# Fitting a minibinder to an FCD domain

The site on this FCD domain-containing protein from Gammaproteobacteria poses a problem of mixed chemistry. Its helices display aliphatic and aromatic side chains among histidines, arginines and acids, so a binder must cover nonpolar surface while accommodating the polar groups beside it.

Target sequence: GEVAFAAVRVDELLLARANMEAMLVSLAIARGGDEWEADVLAKAHLLSKLEACDASEKMLDEWDLRHQAFHTAIVAGCGSYYLLQMRERLFDLAARYRFIWLRRT

Starting binder: MKKKIEDIFKNFEGGSKSEAIRALREALKNFFELIENIDPDDPEDMKEVYENSKELDAILYSIVKFLIKEKRKKK

Backbone model:
């Protein structure tokens, strides 16, 4: 029923997210210059400083911030405002499906 | 659906850009599926997310460094 339809739409959304992200990484590498590369390396360094995780809420929150910053820095080199807007829309939709799905259990 | 991200990339070294990007797409799909199927209130689930994120990020960084280096060899 409705739960089955929601699960199918989530699967399609996750496929779209993966394809979009991989394509954006490819474009960013092709188009990115020295300033983009420096930012990516900086974010990778900050992420690497979280060498141990004890699953505490604070550690997971900090990890999430640095993980997202790292991925965002990479795709920012893609050179397309509209593609980045589409990426953000897909991220927001996934978060809404996750929130709705968990509440219906 | 806890496919090891490392297994996806275990023979990447020296592969083409296409192969690297395809492998990245598969790793991302698996990671996004993991996030959407965990219980955020279960510490073991969140530890699994963190462990898989570390592998994804390490592989992503390796791919980015490799492809930047390959781009520079054209000069």

The 75-residue minibinder meets the site mainly through its second and third helices. All structures and outcomes here are a computational model's view of the interface, with nothing measured in a laboratory. Each variant is built on, and compared with, the best design so far, called the reference. Substituted residues always belong to the binder.

## Ile21Thr, Ile38His, Pro40Ser and Leu60Arg

Ile21 rests on target Ala22 and Ser26, Ile38 grazes target Arg98 and Leu102, and Pro40 meets that same leucine. Leu60 lies against target Val25, Phe70, His71 and Ile74. The predicted effect on binding is strongly unfavorable. No reliable complex emerges; placing arginine's charge in a largely nonpolar patch is one plausible cause.

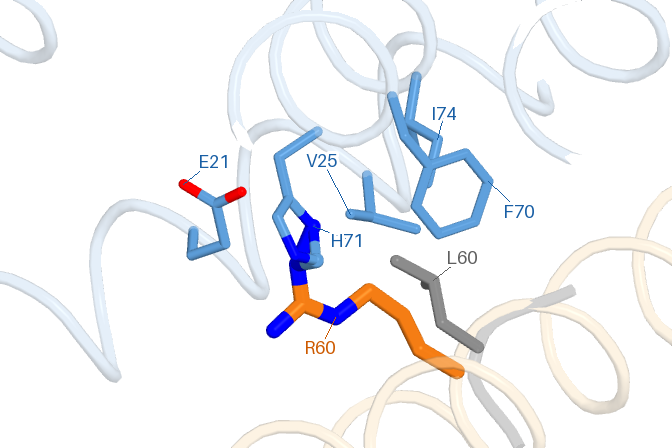
Leu60Arg near target Val25, Phe70, His71 and Ile74, with the old side chain gray, the new one orange and target residues blue. Each close-up shows one of several predicted models, with close polar atoms joined by dashes; the description keeps to bonds found in a majority of the models.

## Tyr61Leu and Lys71Leu

Tyr61 covers target Leu41, Ala44 and Phe70, while Lys71 hydrogen-bonds to the target backbone at Ile29 and Gly32. Predicted binding holds steady, and the reference stays. Leu61 keeps Ala44 and Phe70, and Leu71 trades the hydrogen bonds for packing on Ile29. Neither the ring nor the amine appears indispensable.

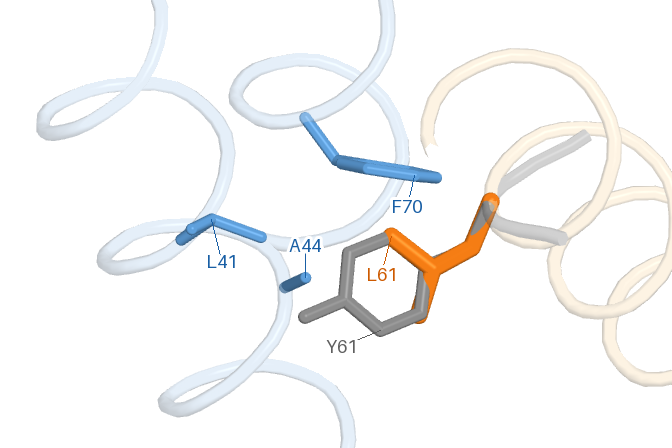
Tyr61Leu beside target Leu41, Ala44 and Phe70.

## Lys17Gln and Leu24Arg

Lys17 touches target Ser26, and Leu24 touches target Val25. For this pair, the computed binding verdict is strongly unfavorable. The binder has no dependable placement. Arginine may be costly to bury against valine, although its effect cannot be separated from the glutamine's.

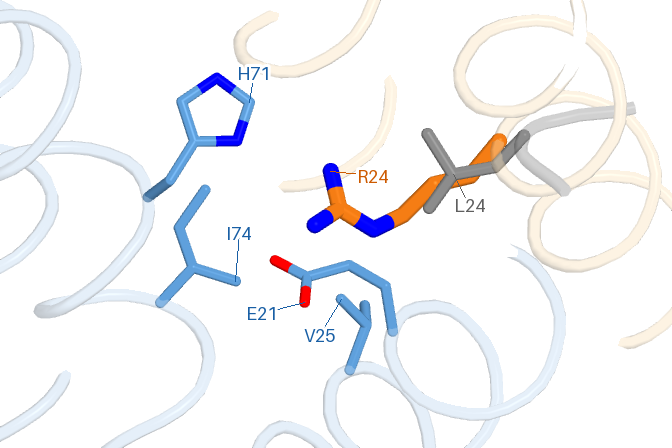
Leu24Arg with target Glu21, Val25, His71 and Ile74.

## Ile35Asp and Pro40Tyr

Ile35 only brushes target Arg98, and Pro40, in the loop between the binding helices, contacts target Leu102. The variant is predicted to underperform the reference. Asp35 forms a salt bridge with Arg98 and Tyr40 packs on it, but binder Glu36 loses that arginine and binder Leu60 loses target Val25. The ion pair may not repay the lost packing and proline's restraint on the loop.

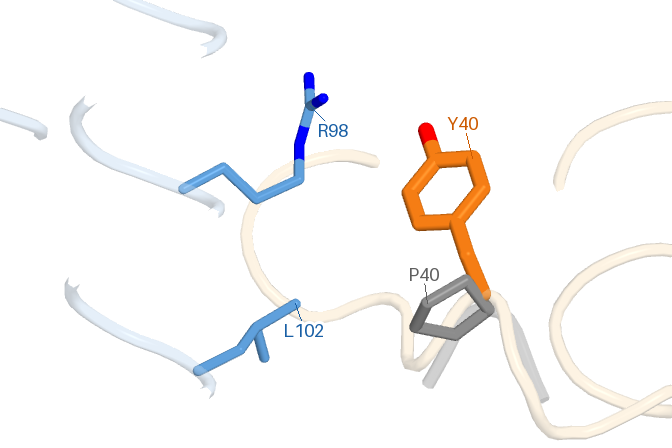
Pro40Tyr near target Arg98 and Leu102.

## Glu36Asp, Pro43Glu, Asp57Trp and Tyr61Arg

Glu36 lies on target Leu14 and Arg98; Pro43 has no lasting partner. Asp57 hydrogen-bonds to target His67 and His71 while touching Leu47 and Phe70, next to Tyr61's nonpolar patch. The modelled effect on binding is unfavorable. Asp36 pairs with target Arg17 and Arg98, Arg61 pairs with target Glu51, and Trp57 packs broadly and hydrogen-bonds to Glu51. These gains may not offset losing the aspartate's bonds to the histidines.

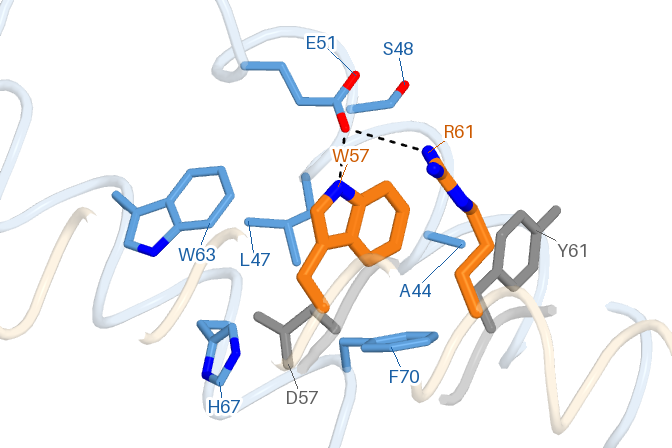
Asp57Trp and Tyr61Arg among target Ala44, Leu47, Glu51, Trp63, His67 and Phe70.

## Lys17Leu, Phe32Met, Glu33Leu and Tyr50His

On the target, Lys17 meets Ser26, Phe32 meets Arg17 and Ala18, Glu33 meets Leu14, and Tyr50 meets Cys53, Leu60 and Trp63. Predicted binding deteriorates sharply. No trustworthy complex remains to inspect, though replacing large aromatic side chains on both helices could weaken separate footholds at once.

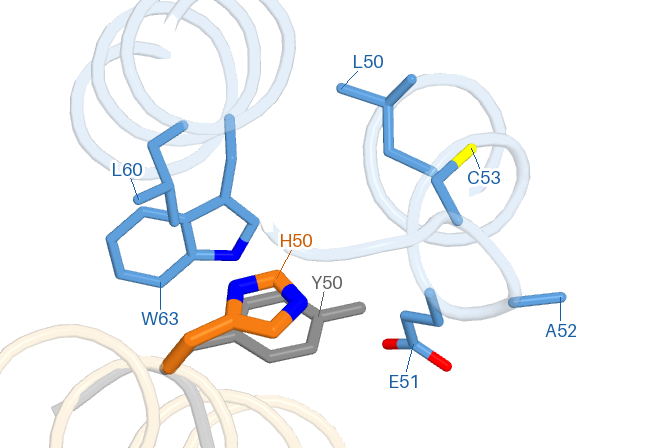
Tyr50His beside target Cys53, Leu60 and Trp63.

## Lys17Trp, Leu24Ile, Tyr61Met and Leu67Val

These positions rest, respectively, on target Ser26, Val25, the Leu41 patch and Ile29. The predicted verdict on binding is unfavorable. Trp17 reaches Ile29 and Val67 keeps it, but Ile24 scarcely meets Val25, Met61 releases Leu41, and binder Arg25 loses its hydrogen bond to target Asn19. Since Leu61 also releases Leu41 without apparent cost, a poorer fit along the second helix seems likelier to matter.

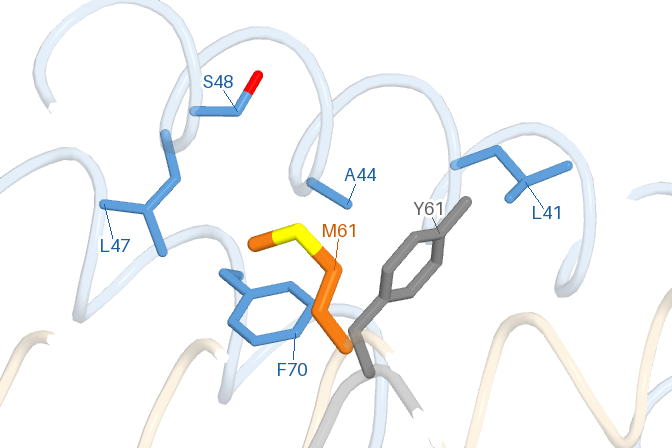
Tyr61Met near target Leu41, Ala44 and Phe70.

## Ile21Tyr, Ile35Val, Ile68Ala and Arg72Gln

Ile21 contacts target Ala22 and Ser26, and Ile35 skims target Arg98. Ile68 packs against target Trp36 and Glu37, with which Arg72 forms a salt bridge. This binder is expected to perform below the reference. Tyr21 adds a hydrogen bond to the target's Met23 backbone and Val35 changes little, but Ala68 loses Trp36 and Gln72 loses the bridge, probably loosening the third helix's end.

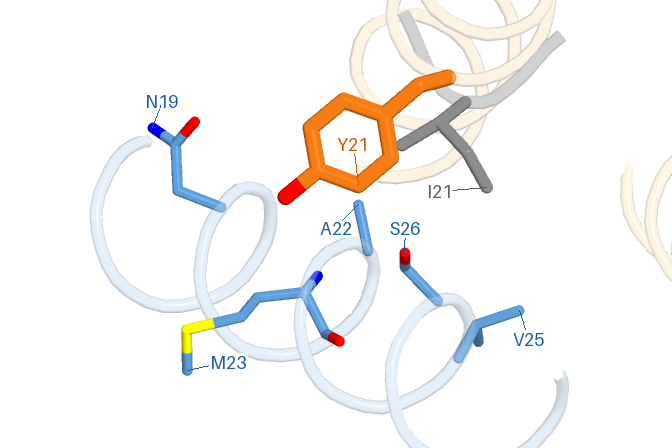
Ile21Tyr beside target Ala22, Met23 and Ser26.

## Ile21Tyr, Glu36Tyr, Pro40Trp and Asp57Ile

The original residues engage the target at Ala22 and Ser26 (Ile21), Leu14 and Arg98 (Glu36), Leu102 (Pro40), and the histidine pair (Asp57). The computed effect on binding is strongly unfavorable. Tyr21 keeps its partners, Tyr36 extends to target Val10 and Tyr97, and Trp40 shifts to Arg98. Ile57 cannot hydrogen-bond to the histidines, and binder Arg25's bond to target Asn19 disappears. Added nonpolar bulk seems a poor exchange for these polar pairings.

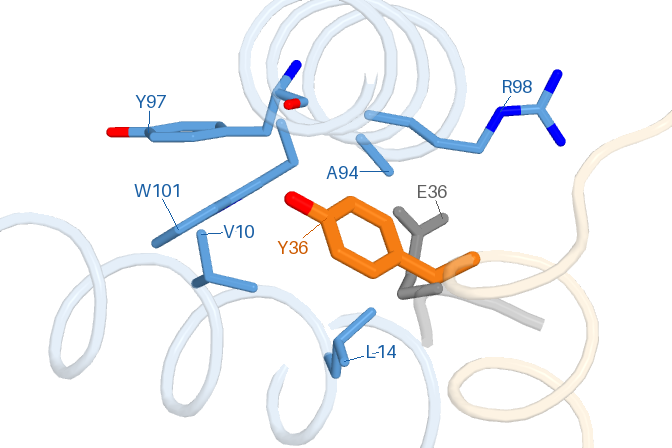
Glu36Tyr among target Val10, Leu14, Tyr97 and Arg98.

## Glu36Met and Ile38Thr

Glu36 leans on target Leu14 and Arg98, while Ile38 makes only glancing contact with target Arg98 and Leu102. Predicted binding improves, and this variant becomes the reference. Met36 lies among target Val10, Leu14, Ala94, Tyr97, Arg98 and Trp101. Thr38 hydrogen-bonds to Arg98 through both side chain and backbone, and binder Ile35's backbone joins in. A flexible, uncharged chain plausibly suits this mostly nonpolar recess while the loop satisfies the arginine, but neither substitution can be credited alone.

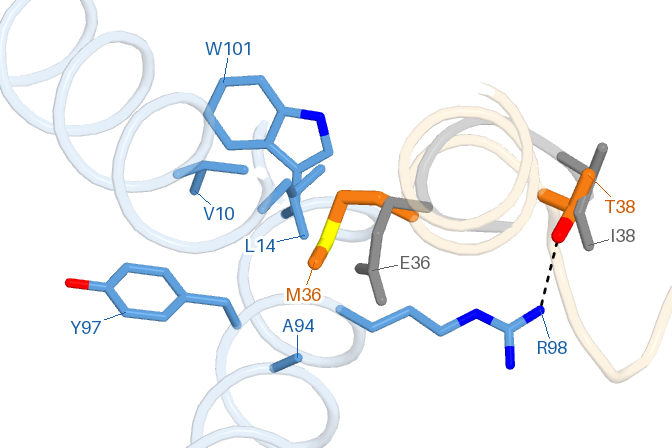
Glu36Met and Ile38Thr with target Val10, Leu14, Ala94, Tyr97, Arg98 and Trp101.

## Arg25His, Phe32Ala, Ile35Leu and Lys71Arg

Arg25 spans target Ala18, Asn19 and Ala22, and Phe32 now covers target Leu14, Arg17 and Ala18. Ile35 holds target Arg98, and Lys71 bonds to the target backbone. Here the modelled binding verdict is strongly unfavorable. His25 keeps the Asn19 hydrogen bond, and Arg71 adds a salt bridge to target Glu37. However, Ala32 and Leu35 hardly reach the target, suggesting that the second helix loses its seat.

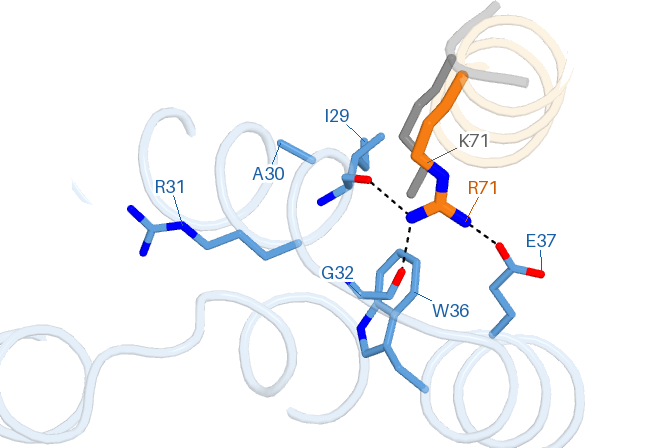
Lys71Arg near target Ile29, Gly32 and Glu37.

## Phe32Asn, Ile35Ala, Pro40Gly and Leu60Ala

Phe32 sits on target Leu14, Arg17 and Ala18, Ile35 and Pro40 flank target Arg98, and Leu60 fills the patch around target Phe70. The variant is predicted to fall far short of the reference. Asn32 and Gly40 make only faint contact, Ala35 retains just its backbone hydrogen bond, and Ala60 touches only Phe70. Shrinking all these side chains probably leaves the interface underpacked.

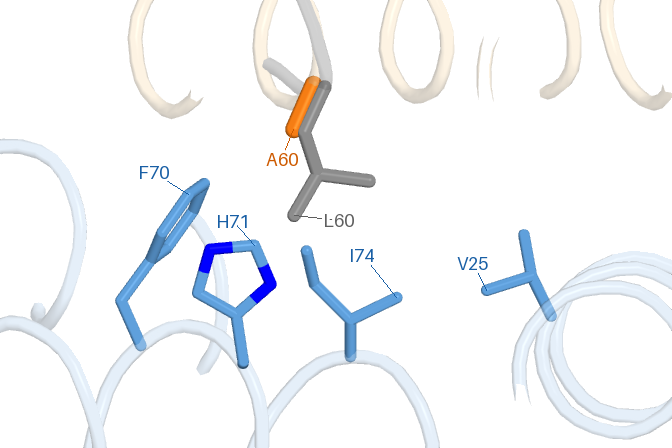
Leu60Ala facing target Val25, Phe70, His71 and Ile74.

## Leu28Lys, Phe32Gln, Glu33Asn and Tyr61Phe

Leu28 contacts target Ala18 and Glu21, with Phe32 alongside. Glu33 touches target Leu14 near the like-charged Asp11, and Tyr61 covers the Leu41 patch. The expected effect on binding is unfavorable. Phe61 preserves its packing, while Asn33 nearly leaves Leu14. Lys28 hydrogen-bonds to target His71 but approaches positive Arg87, and Gln32 exchanges packing for a hydrogen bond to target Arg17. Repulsion and lost nonpolar cover may both contribute.

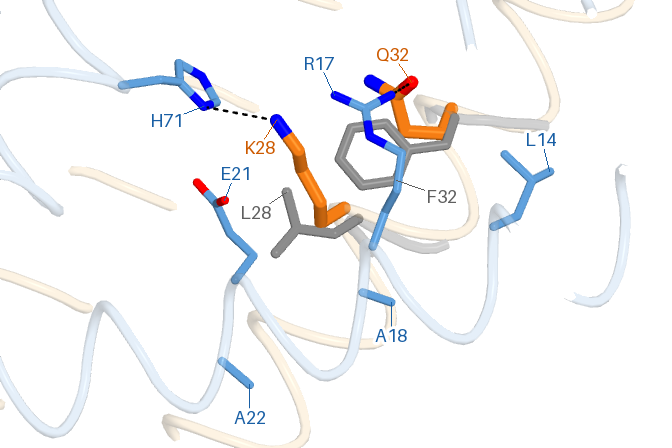
Leu28Lys and Phe32Gln with target Leu14, Arg17, Ala18, Glu21 and His71.

## Phe31Tyr, Ile35Val, Glu55Lys and Leu60Val

Phe31 rests on target His67, Ile35 holds target Arg98, Glu55 has no regular partner, and Leu60 touches target Val25, Phe70, His71 and Ile74. Computed binding improves, making this the new reference. Tyr31 and Val35 keep their contacts, Lys55 remains unpaired, and Val60 retains only Phe70 and His71. Binder Leu24, Asp57 and Lys71 gain packing on target Ala22, His67 and Ile29, respectively. The helices may settle differently, but the contacts do not clearly explain the gain.

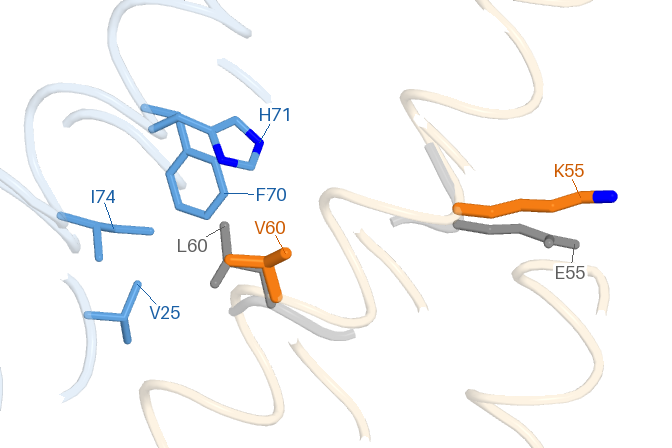
Leu60Val and Glu55Lys, shown with target Val25, Phe70, His71 and Ile74.

## Leu28Tyr and Lys29Leu

Leu28 lies on target Ala18 and Glu21. Lys29 forms a salt bridge with target Asp11 and runs along Leu14, Leu15 and Ala18. The predicted binding verdict is neutral, leaving the reference unchanged. Tyr28 adds packing and a hydrogen bond at target His71, while Leu29 keeps the packing without the bridge. Gains and losses may cancel.

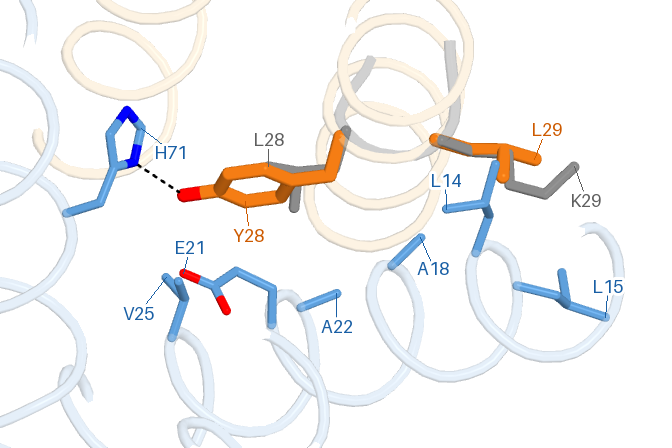
Leu28Tyr and Lys29Leu beside target Leu14, Leu15, Ala18, Glu21 and His71.

## Phe32Leu, Leu56Met, Tyr61Glu and Arg72Glu

Phe32 covers target Leu14, Arg17 and Ala18, and Leu56 grazes the target's histidine pair. Tyr61 spans target Leu41, Ala44 and Phe70, and Arg72 pairs with target Glu37. The binder is modelled as underperforming the reference. Met56 gains His71, but Leu32 loses Ala18, Glu61 keeps only Ala44, and Glu72 disengages. The new acids seem ill suited to a nonpolar patch and an acidic neighbor.

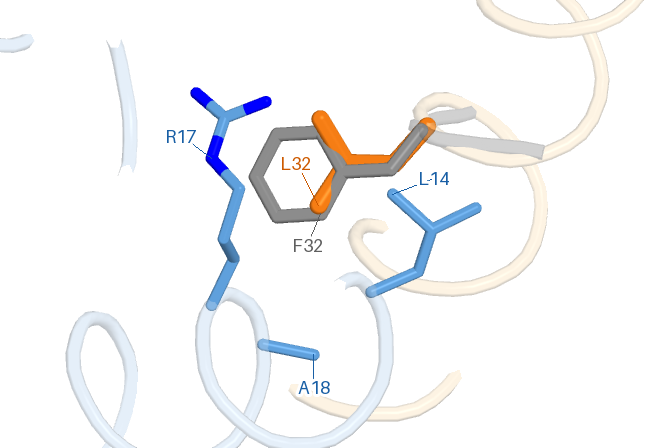
Phe32Leu against target Leu14, Arg17 and Ala18.

## Leu56Phe and Ile68Leu

Leu56 lightly contacts target His67 and His71, while Ile68 sits on target Trp36 and Glu37. The predicted effect on binding is neutral, so neither substitution is kept. Phe56 packs on both histidines and Leu68 additionally reaches target Ile29. These positions apparently accept other nonpolar shapes without clear benefit.

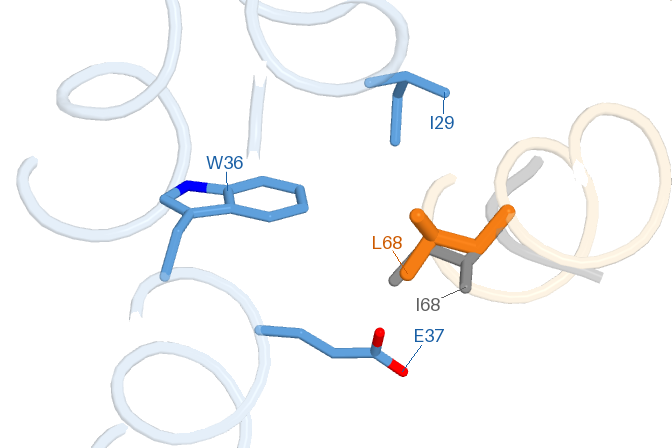
Ile68Leu near target Ile29, Trp36 and Glu37.

## The resulting binder

The best design carries Glu36Met and Ile38Thr together with Phe31Tyr, Ile35Val, Glu55Lys and Leu60Val. It is predicted to bind better than the starting binder, with a confidently modelled interface.

Final sequence: MKKKIEDIFKNFEGGSKSEAIRALREALKNYFELVMNTDPDDPEDMKEVYENSKKLDAIVYSIVKFLIKEKRKKK

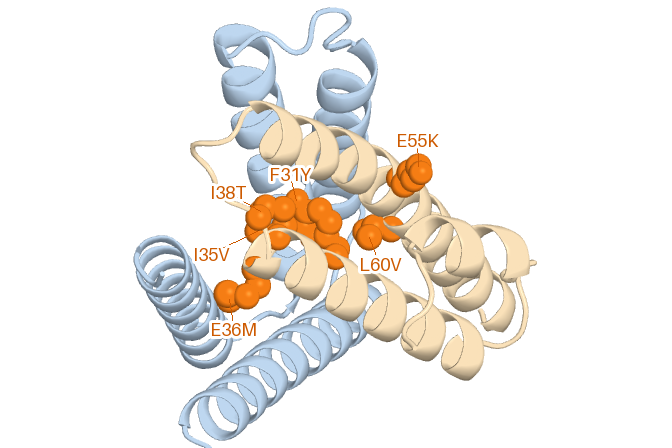
The whole final complex, with the target pale blue, the binder pale orange and side chains that differ from the start as orange spheres.

## What the site asks of a binder

Because substitutions arrive in groups, preferences at single positions remain inferences. On the second helix, the predictions favor leucine at 24 against target Val25, phenylalanine at 32 over target Leu14, Arg17 and Ala18, and methionine at 36 reaching toward target Val10 and Tyr97. In the loop they favor Thr38, hydrogen-bonded to target Arg98, and retention of Pro40.

On the third helix, they favor Tyr50 against target Trp63 and Asp57 bonded to target His67 and His71. Valine or leucine at 60 and tyrosine or leucine at 61 cover the surface around target Phe70. Isoleucine or leucine at 68 meets target Trp36, and Arg72 complements target Glu37.

The predictions disfavor variants that put charge at 24, 28, 60 or 61, shrink Phe32, cut 60 or 68 down to alanine, or replace Asp57 with a hydrophobic residue. New salt bridges elsewhere do not appear to compensate for disturbing this combination of nonpolar packing and well-placed hydrogen bonds.